The target was a MOSC domain-containing protein from Chloroflexota, possibly just one domain of it. Its binding site consisted mostly of loops rich in charged and polar residues, alongside strands bearing hydrophobic side chains.

Target sequence: MPQIRSLAVNTGKQKEMKYEQKIKLIEHFGIEGDRFSKYNDSRQIMMVDGKLYDLHNLKKGVLRENILIDDLDINSLNEGQIISVNNSIQLKVTLVKDACASISYNDPDVIKKLQGNMYAFVTPLETGYISINDEIEIL

The starting design was a 68-residue minibinder that met the target with two helices and a loop-like tail.

Starting sequence: NPLERQIAEVAQELLQALQRAANGEATPEEFERIYYLALSLQVLIEELEEAESGEGDEDDAPYRSPRQ

The predicted pose of the binder on its target:
Amino acid sequence: MPQIRSLAVNTGKQKEMKYEQKIKLIEHFGIEGDRFSKYNDSRQIMMVDGKLYDLHNLKKGVLRENILIDDLDINSLNEGQIISVNNSIQLKVTLVKDACASISYNDPDVIKKLQGNMYAFVTPLETGYISINDEIEIL
Amino acid sequence: NPLERQIAEVAQELLQALQRAANGEATPEEFERIYYLALSLQVLIEELEEAESGEGDEDDAPYRSPRQ
């Protein structure tokens, strides 16, 4: 069952990600308090497949994602798709991007492990809260 | 420059929202939207300044920058 494994807010450059049980989404803006929240942007909220951490034994937060998801194939997502969280808040996929292009960390081993994997970015279509263990559905 | 285009788009939306507020036509929801539009401009202007100075190149999340 696709579901949220963890939620994190980026509160500033070079600050550790702040992990939360619940976060507030602001319609078309992003996560309240997150460094990347802004209108008219395709990179507001970053979703990552939890398998990337599991398969490669990555350190918590190394990919700087906002939403870590279980049992959802991120590589299968397309721009414009609508995702429902807890049958309540809808998210729209705004960008699907090759994870290898995200070389924030100068570790060639991590870059090689990310080959063939995508990150997904979403924008909230309404204001509301999402929580760890909320169910995800692609509509 | 994609950042400059984003700034212009957000600024235009903010201007239109402020004009509605000045005309007595803004709801509480519109004032909340004005607040987040203003925050968006601040973030985008900071990103533009970093991109022009080169400081953004050492960002710990460069993949979330506008298309550069």
């Amino acid at each position: 069952m696709p579901q949220i494994r963890s939620l994190a807010v980026n509160t500033g450059k070079q600050k550790e990600m702040k992990y939360e049980q619940k976060i507030k989404l602001i319609e078309h803006f992003g996560i309240e308090g997150d460094r990347f929240s802004k209108y008219n942007d395709s990179r507001q909220i970053m979703m990552v497949d939890g398998k990337l951490y599991d398969l490669h034994n990555l350190k918590k937060g190394v990919l700087r994602e906002n939403i870590l998801i279980d049992d959802l194939d991120i590589n299968s997502l397309n721009e414009g798709q609508i995702i429902s969280v807890n049958n309540s808040i809808q998210l729209k996929v705004t960008l699907v991007k090759d994870a290898c292009a995200s070389i924030s960390y100068n570790d060639p081993d991590v870059i090689k492990k990310l080959q063939g994997n995508m990150y997904a970015f979403v924008t909230p279509l309404e204001t509301g809260y999402i929580s760890i263990n909320d169910e995800i559905e692609i509509l | 420059n994609p950042l400059e285009r984003q700034i212009a788009e957000v600024a235009q939306e903010l201007l239109q929202a402020l004009q509605r507020a000045a005309n007595g036509e803004a709801t509480p929801e519109e004032f909340e939207r004005i607040y987040y539009l203003a925050l968006s401009l601040q973030v985008l202007i900071e990103e533009l300044e970093e991109a022009e100075s080169g400081e953004g190149d050492e960002d710990d999340a460069p993949y979330r920058s506008p298309r550069q």

Every structure and binding effect described here was computed, not measured. Each candidate carried one change and was compared with the template, the best design up to that point.

The first candidate, P66N, replaced a tail proline that only grazed the target's Arg43. The thing to know about P66N is that it left the predicted interaction alone, so the template stood. Asn66 hydrogen-bonded to the target's Asp41 and Arg43, but such bonds may gain little over bonds to water.

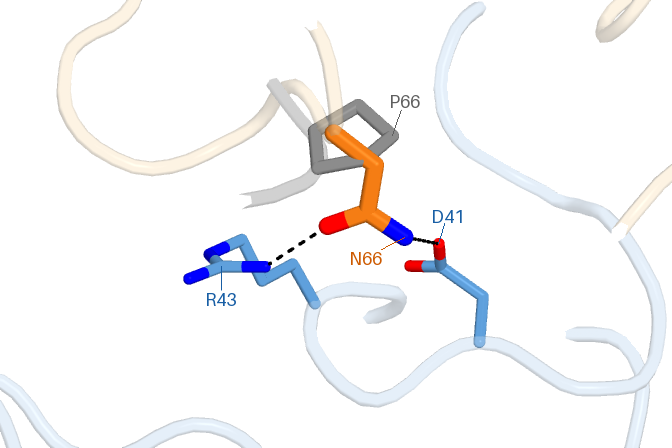
P66N beside the target's Asp41 and Arg43, with the old side chain gray, the new one orange and target residues blue. Here and below, any dashes link polar atoms that lie close in one sampled model; a bond that most other predictions lack is treated as absent in the text.

L39W enlarged a leucine in the second helix that rested against the target's Phe29. The resulting complex was predicted to be looser, and the change was dropped. Trp39 still touched only Phe29, so its extra bulk apparently brought no new partner.

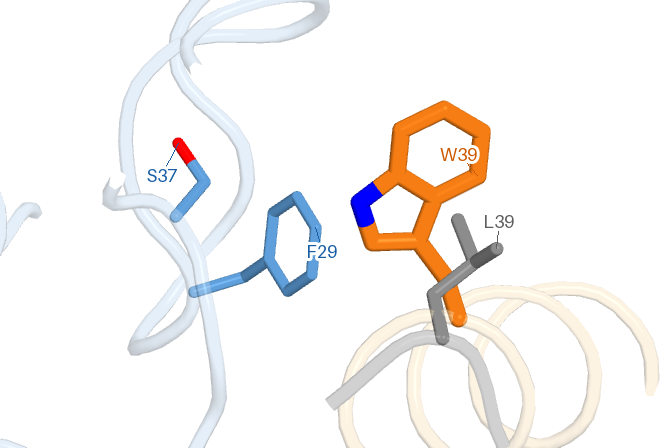
L39W with the target's Phe29 and Ser37.

V10I lengthened a first-helix valine lying against the target's Tyr39 and Asn40. The variant showed better predicted binding and became the template. Ile10 kept the same partners, although the binder's Ser40 stopped packing against Tyr39. The added carbon probably filled the space more snugly.

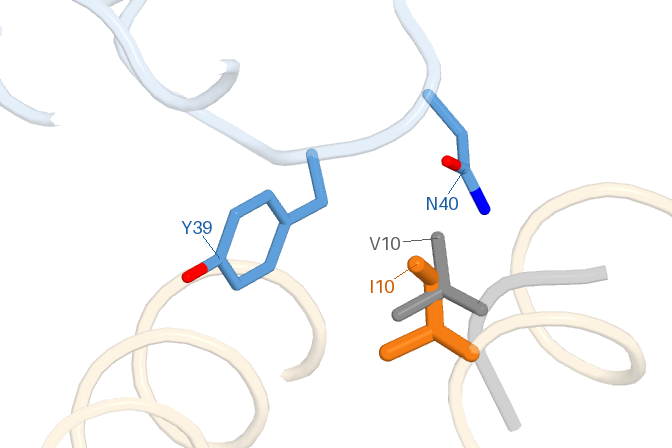
V10I with the target's Tyr39 and Asn40.

Y36F removed the hydroxyl from a second-helix tyrosine nestled against the target's Ile26, Phe29 and Tyr39. Predicted affinity declined sharply, and the change was discarded. No reliable bound arrangement emerged. Since the ring remained, the hydroxyl seemed important, perhaps as a partner for the target's nearby Glu32.

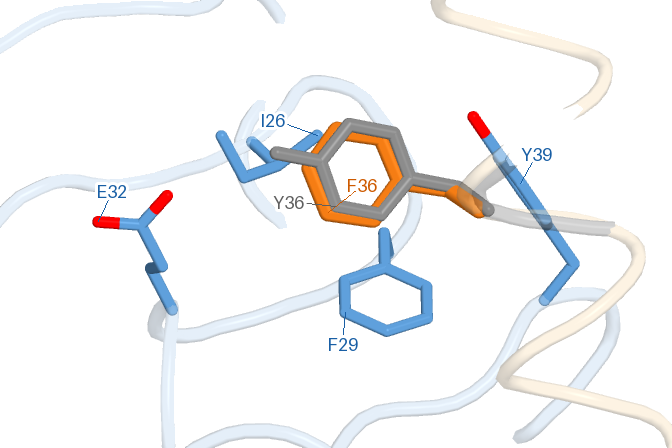
Y36F with the target's Ile26, Phe29, Glu32 and Tyr39.

A61T altered a tail alanine touching the target's Phe36. Predicted binding strength seemed level with the template, which was retained. Thr61 kept that contact and hydrogen-bonded to the target's Asn10 and, through its backbone, Ser104. The binder's Asp59 left the target's Lys13, possibly offsetting these gains.

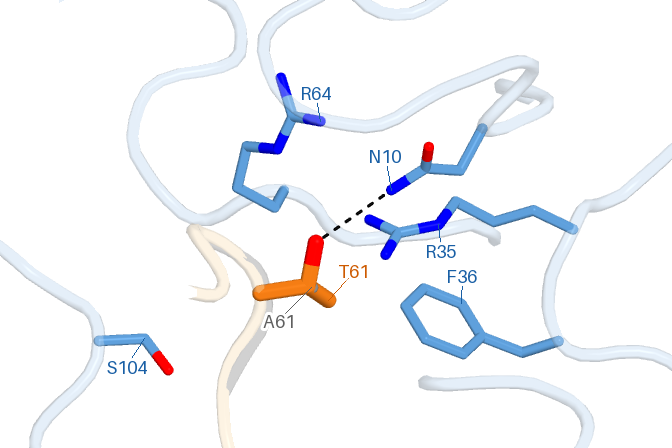
A61T with the target's Asn10, Phe36 and Ser104.

R64M replaced a tail arginine that lay against the target's Phe36, Met46 and Phe121 and hydrogen-bonded to Asn66 and the Gln44 backbone. With R64M, the binder's predicted engagement was enhanced, and this candidate became the template. The binder shifted, leaving Met64 against Phe36 with its backbone bonded to the target's Arg43. The binder's Glu50 and Asp57 formed salt bridges to the target's Arg35, while Asp59 lost its own. Removing a positive charge near hydrophobic residues and target arginines may have allowed a better fit.

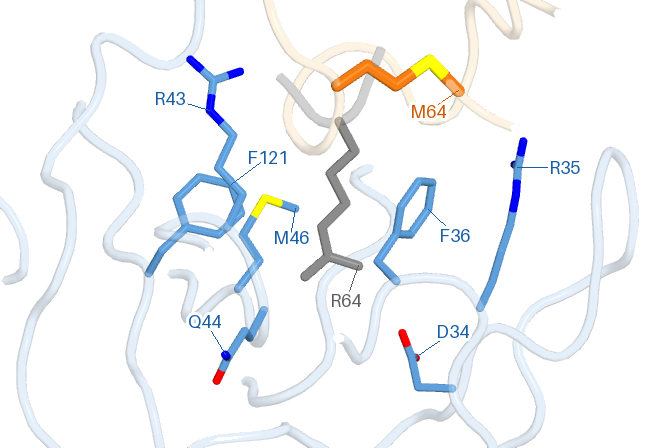
R64M with the target's Phe36, Arg43, Gln44, Met46 and Phe121.

S40Y put a large ring in place of a second-helix serine that touched the target's Lys38 and hydrogen-bonded to the Tyr39 backbone. It greatly weakened the predicted interaction and was rejected. The complex could not be modelled with confidence. A serine close enough to reach the target's backbone probably left no room for tyrosine.

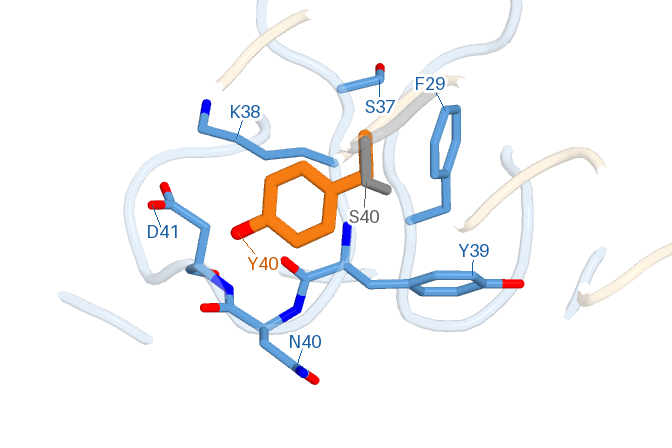
S40Y laid onto the earlier design's pose, with the target's Lys38, Tyr39 and Asn40.

E58P exchanged a tail glutamate resting on the target's Ser104 for proline. The modelled complex was about as tight as before, so the template stayed. Pro58 touched the target's Asn106 instead, and the binder's Glu50 and Asp57 each lost a salt bridge. The tail seemed able to adjust here at little cost.

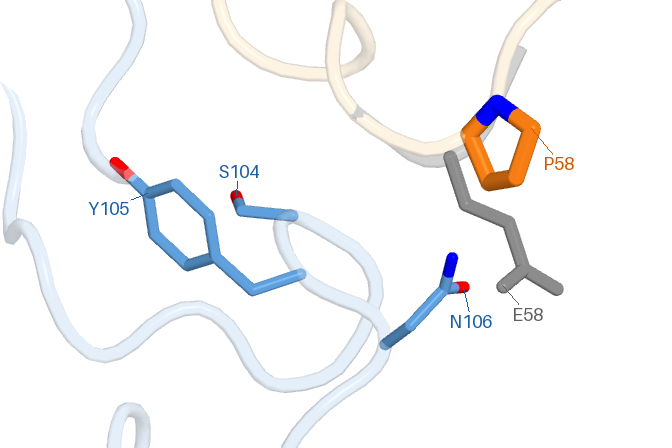
E58P with the target's Ser104 and Asn106.

E47D shortened a second-helix glutamate that by then only brushed the target's Lys38. The variant showed poorer predicted binding and was set aside. Asp47 did form a salt bridge with Lys38, but the binder's Met64 lost its backbone bond to the target's Arg43. Aspartate also favors helices less than glutamate, which may have outweighed the bridge.

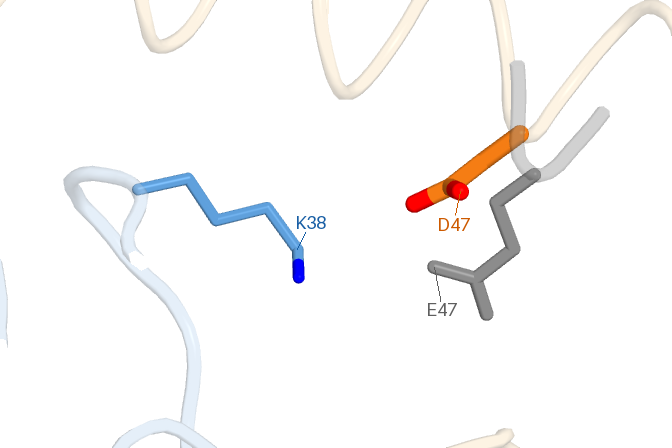
E47D with the target's Lys38.

D57V removed a tail carboxylate that touched the target's Lys13 and paired with Arg35. Predicted affinity fell far below the template's, and the change was not kept. Val57 found no lasting partner, the binder shifted, and its Glu50 and Asp60 lost bonds to the target's Arg35 and Asn10, respectively. A branched hydrophobic residue probably suited this polar stretch poorly.

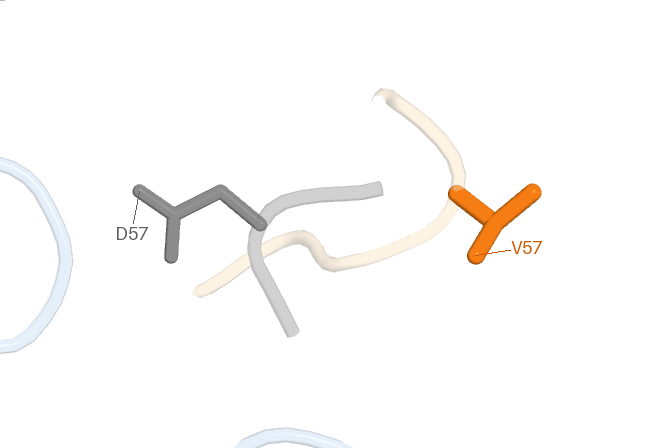
D57V with the old binder laid onto the new pose and no target residue close enough to draw.

P66E placed an acid at the tail proline that skimmed the target's Arg43. Predicted binding strength seemed lower, and the proline stayed. Glu66 formed salt bridges with the target's Arg35 and Arg64 and contacted Asn10, Phe36 and Ser104, while the binder's Asp59 and Pro62 lost contacts. Unlike the earlier asparagine, it may have competed with the tail's other acids and disturbed their arrangement.

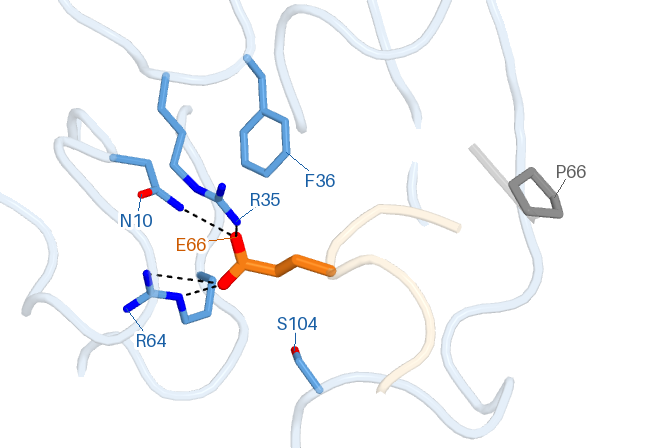
P66E with the old binder laid onto the new pose, showing the target's Asn10, Arg35, Phe36, Arg64 and Ser104.

L37F changed a second-helix leucine lying against the target's Tyr39. With phenylalanine there, engagement was predicted to be impaired, so the leucine was kept. Phe37 met the same tyrosine, and the contacts did not explain the decline.

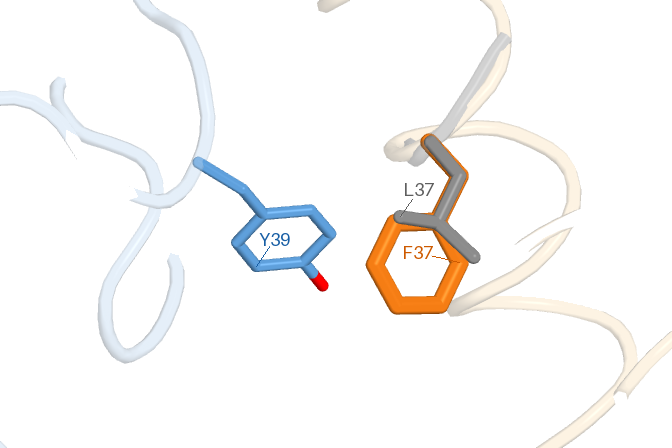
L37F with the target's Tyr39.

Y63Q replaced a tail tyrosine that sat against the target's Phe36, Met46 and Phe121 and hydrogen-bonded to Asn66 and the Arg64 backbone. It weakened the predicted interaction and was dropped. Gln63 kept the hydrophobic partners and Asn66 and bonded to the backbone of the target's Arg43 and Gln44, but the binder's Glu50 lost its salt bridges. A slim amide probably filled this pocket less well than a ring.

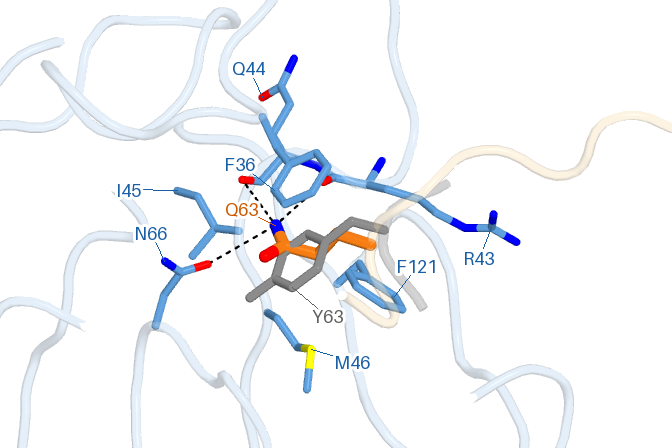
Y63Q with the target's Phe36, Arg43, Gln44, Met46, Asn66 and Phe121.

D59Q neutralized a tail aspartate touching the target's Arg64. The predicted complex was essentially no different in strength, and the template held. Gln59 kept that contact and added a hydrogen bond to it, suggesting that a charge was unnecessary here.

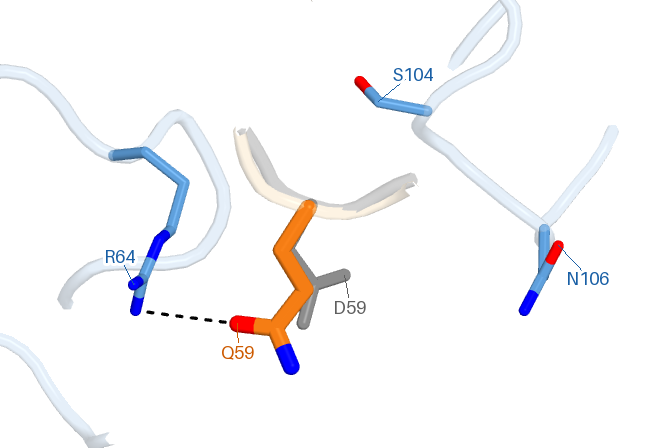
D59Q with the target's Arg64, Ser104 and Asn106.

E47I made the helical glutamate at the edge of the target's Lys38 hydrophobic. The variant showed much poorer predicted binding and was discarded. It yielded no dependable bound structure. Together with E47D, this suggested that both glutamate's charge and its helix-friendly shape mattered, despite its slight direct contact.

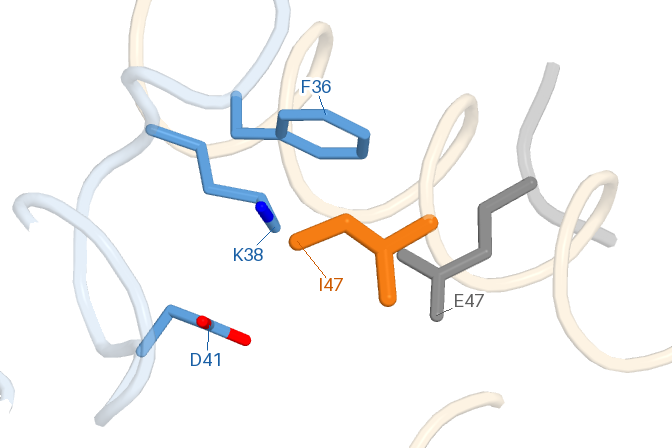
E47I laid onto the earlier design's pose, with the target's Phe36, Lys38 and Asp41.

V43H replaced a second-helix valine that leaned on the target's Lys38. Predicted affinity improved, and this candidate became the template. His43 lay against the target's Arg35 and hydrogen-bonded to the Ser37 backbone. Its polar ring probably suited this loop better than valine did, enough to outweigh the binder's Glu50 and Asp57 each losing a salt bridge.

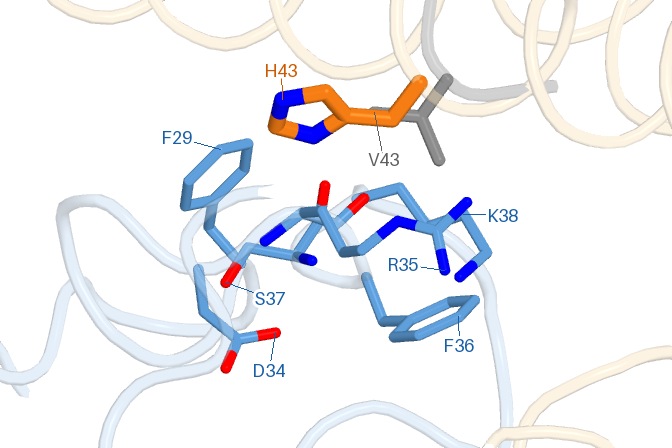
V43H with the target's Arg35, Ser37 and Lys38.

E58H altered the tail glutamate, now hydrogen-bonded to the target's Asn106. Predicted binding strength seemed level, so the glutamate remained. His58 merely grazed the target's Ser104. As with proline, the result suggested that this side chain contributed little.

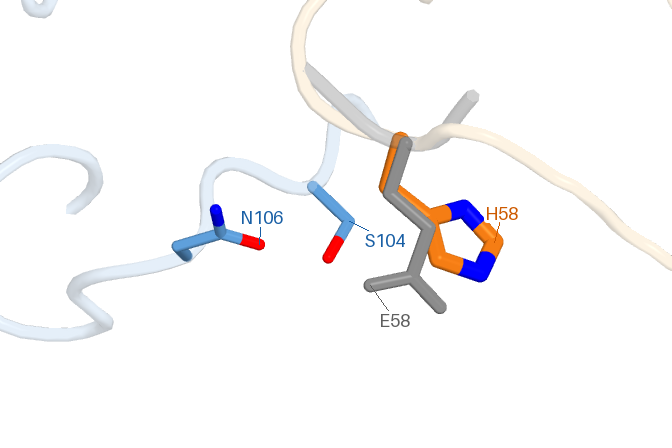
E58H with the target's Ser104 and Asn106.

R33Y replaced a second-helix arginine that scarcely reached the target's Tyr39. Engagement was predicted to be preserved, and the template was retained. Tyr33 settled against Tyr39, but the binder's Glu13, Glu58 and Pro62 lost hydrogen bonds, perhaps cancelling the benefit.

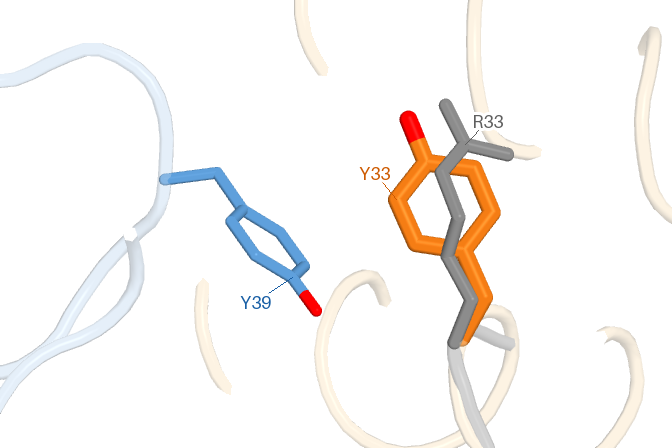
R33Y with the target's Tyr39.

D57S shrank the tail aspartate, which now bonded to the backbone of the target's Gln14. It left the predicted interaction about the same and was not adopted. Ser57 made only glancing contact with the target's Lys13. Serine may have been tolerated where valine was not because it was small and polar, or because this template had already lost the salt bridge from Asp57 to the target's Arg35.

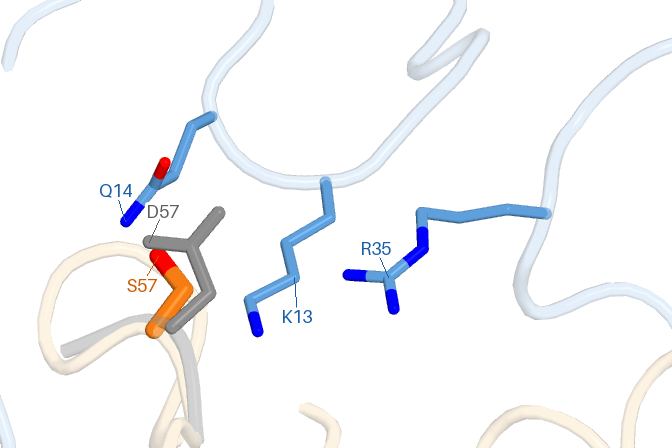
D57S with the target's Lys13, Gln14 and Arg35.

The best design overall combined V10I, R64M and V43H. It was predicted to bind far better than the starting design, with a confidently modelled interface.

Final sequence: NPLERQIAEIAQELLQALQRAANGEATPEEFERIYYLALSLQHLIEELEEAESGEGDEDDAPYMSPRQ

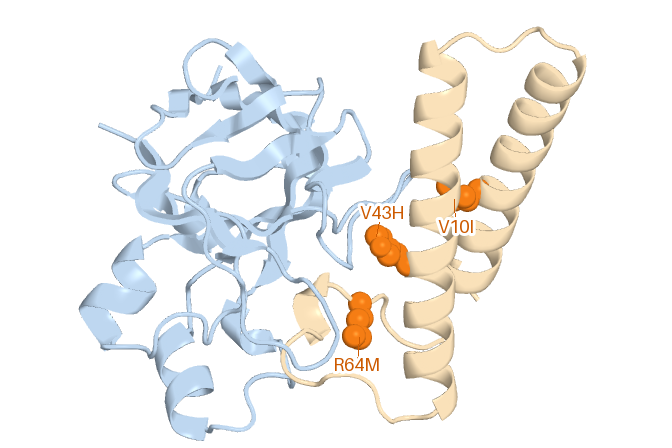
The whole final complex, with the target pale blue, the binder pale orange and the side chains that differ from the start as orange spheres.

On the helices, the predictions favored a close fit around the target's Phe29 and Tyr39: isoleucine at binder position 10, tyrosine at 36 (hydrogen-bonded to the target's Glu32 in the final model), leucines at 37 and 39, and a small serine at 40. They also favored histidine at 43, reaching the target's Arg35 and Ser37, and glutamate at 47, near Lys38.

In the tail, they favored a ring at binder position 63 against the target's Phe36, Met46 and Phe121, with methionine rather than arginine at 64. The binder's Glu50 and Asp60 paired with target arginines, though neither was varied. Positions 33, 58, 59 and 61 tolerated the changes tried.

The predictions argued against larger aromatics at binder positions 37, 39 and 40, loss of the hydroxyl at 36, branched hydrophobic residues at 47 and 57, and another acid at 66. New hydrogen bonds and salt bridges were often no gain in themselves, so each had to be weighed against what moved elsewhere.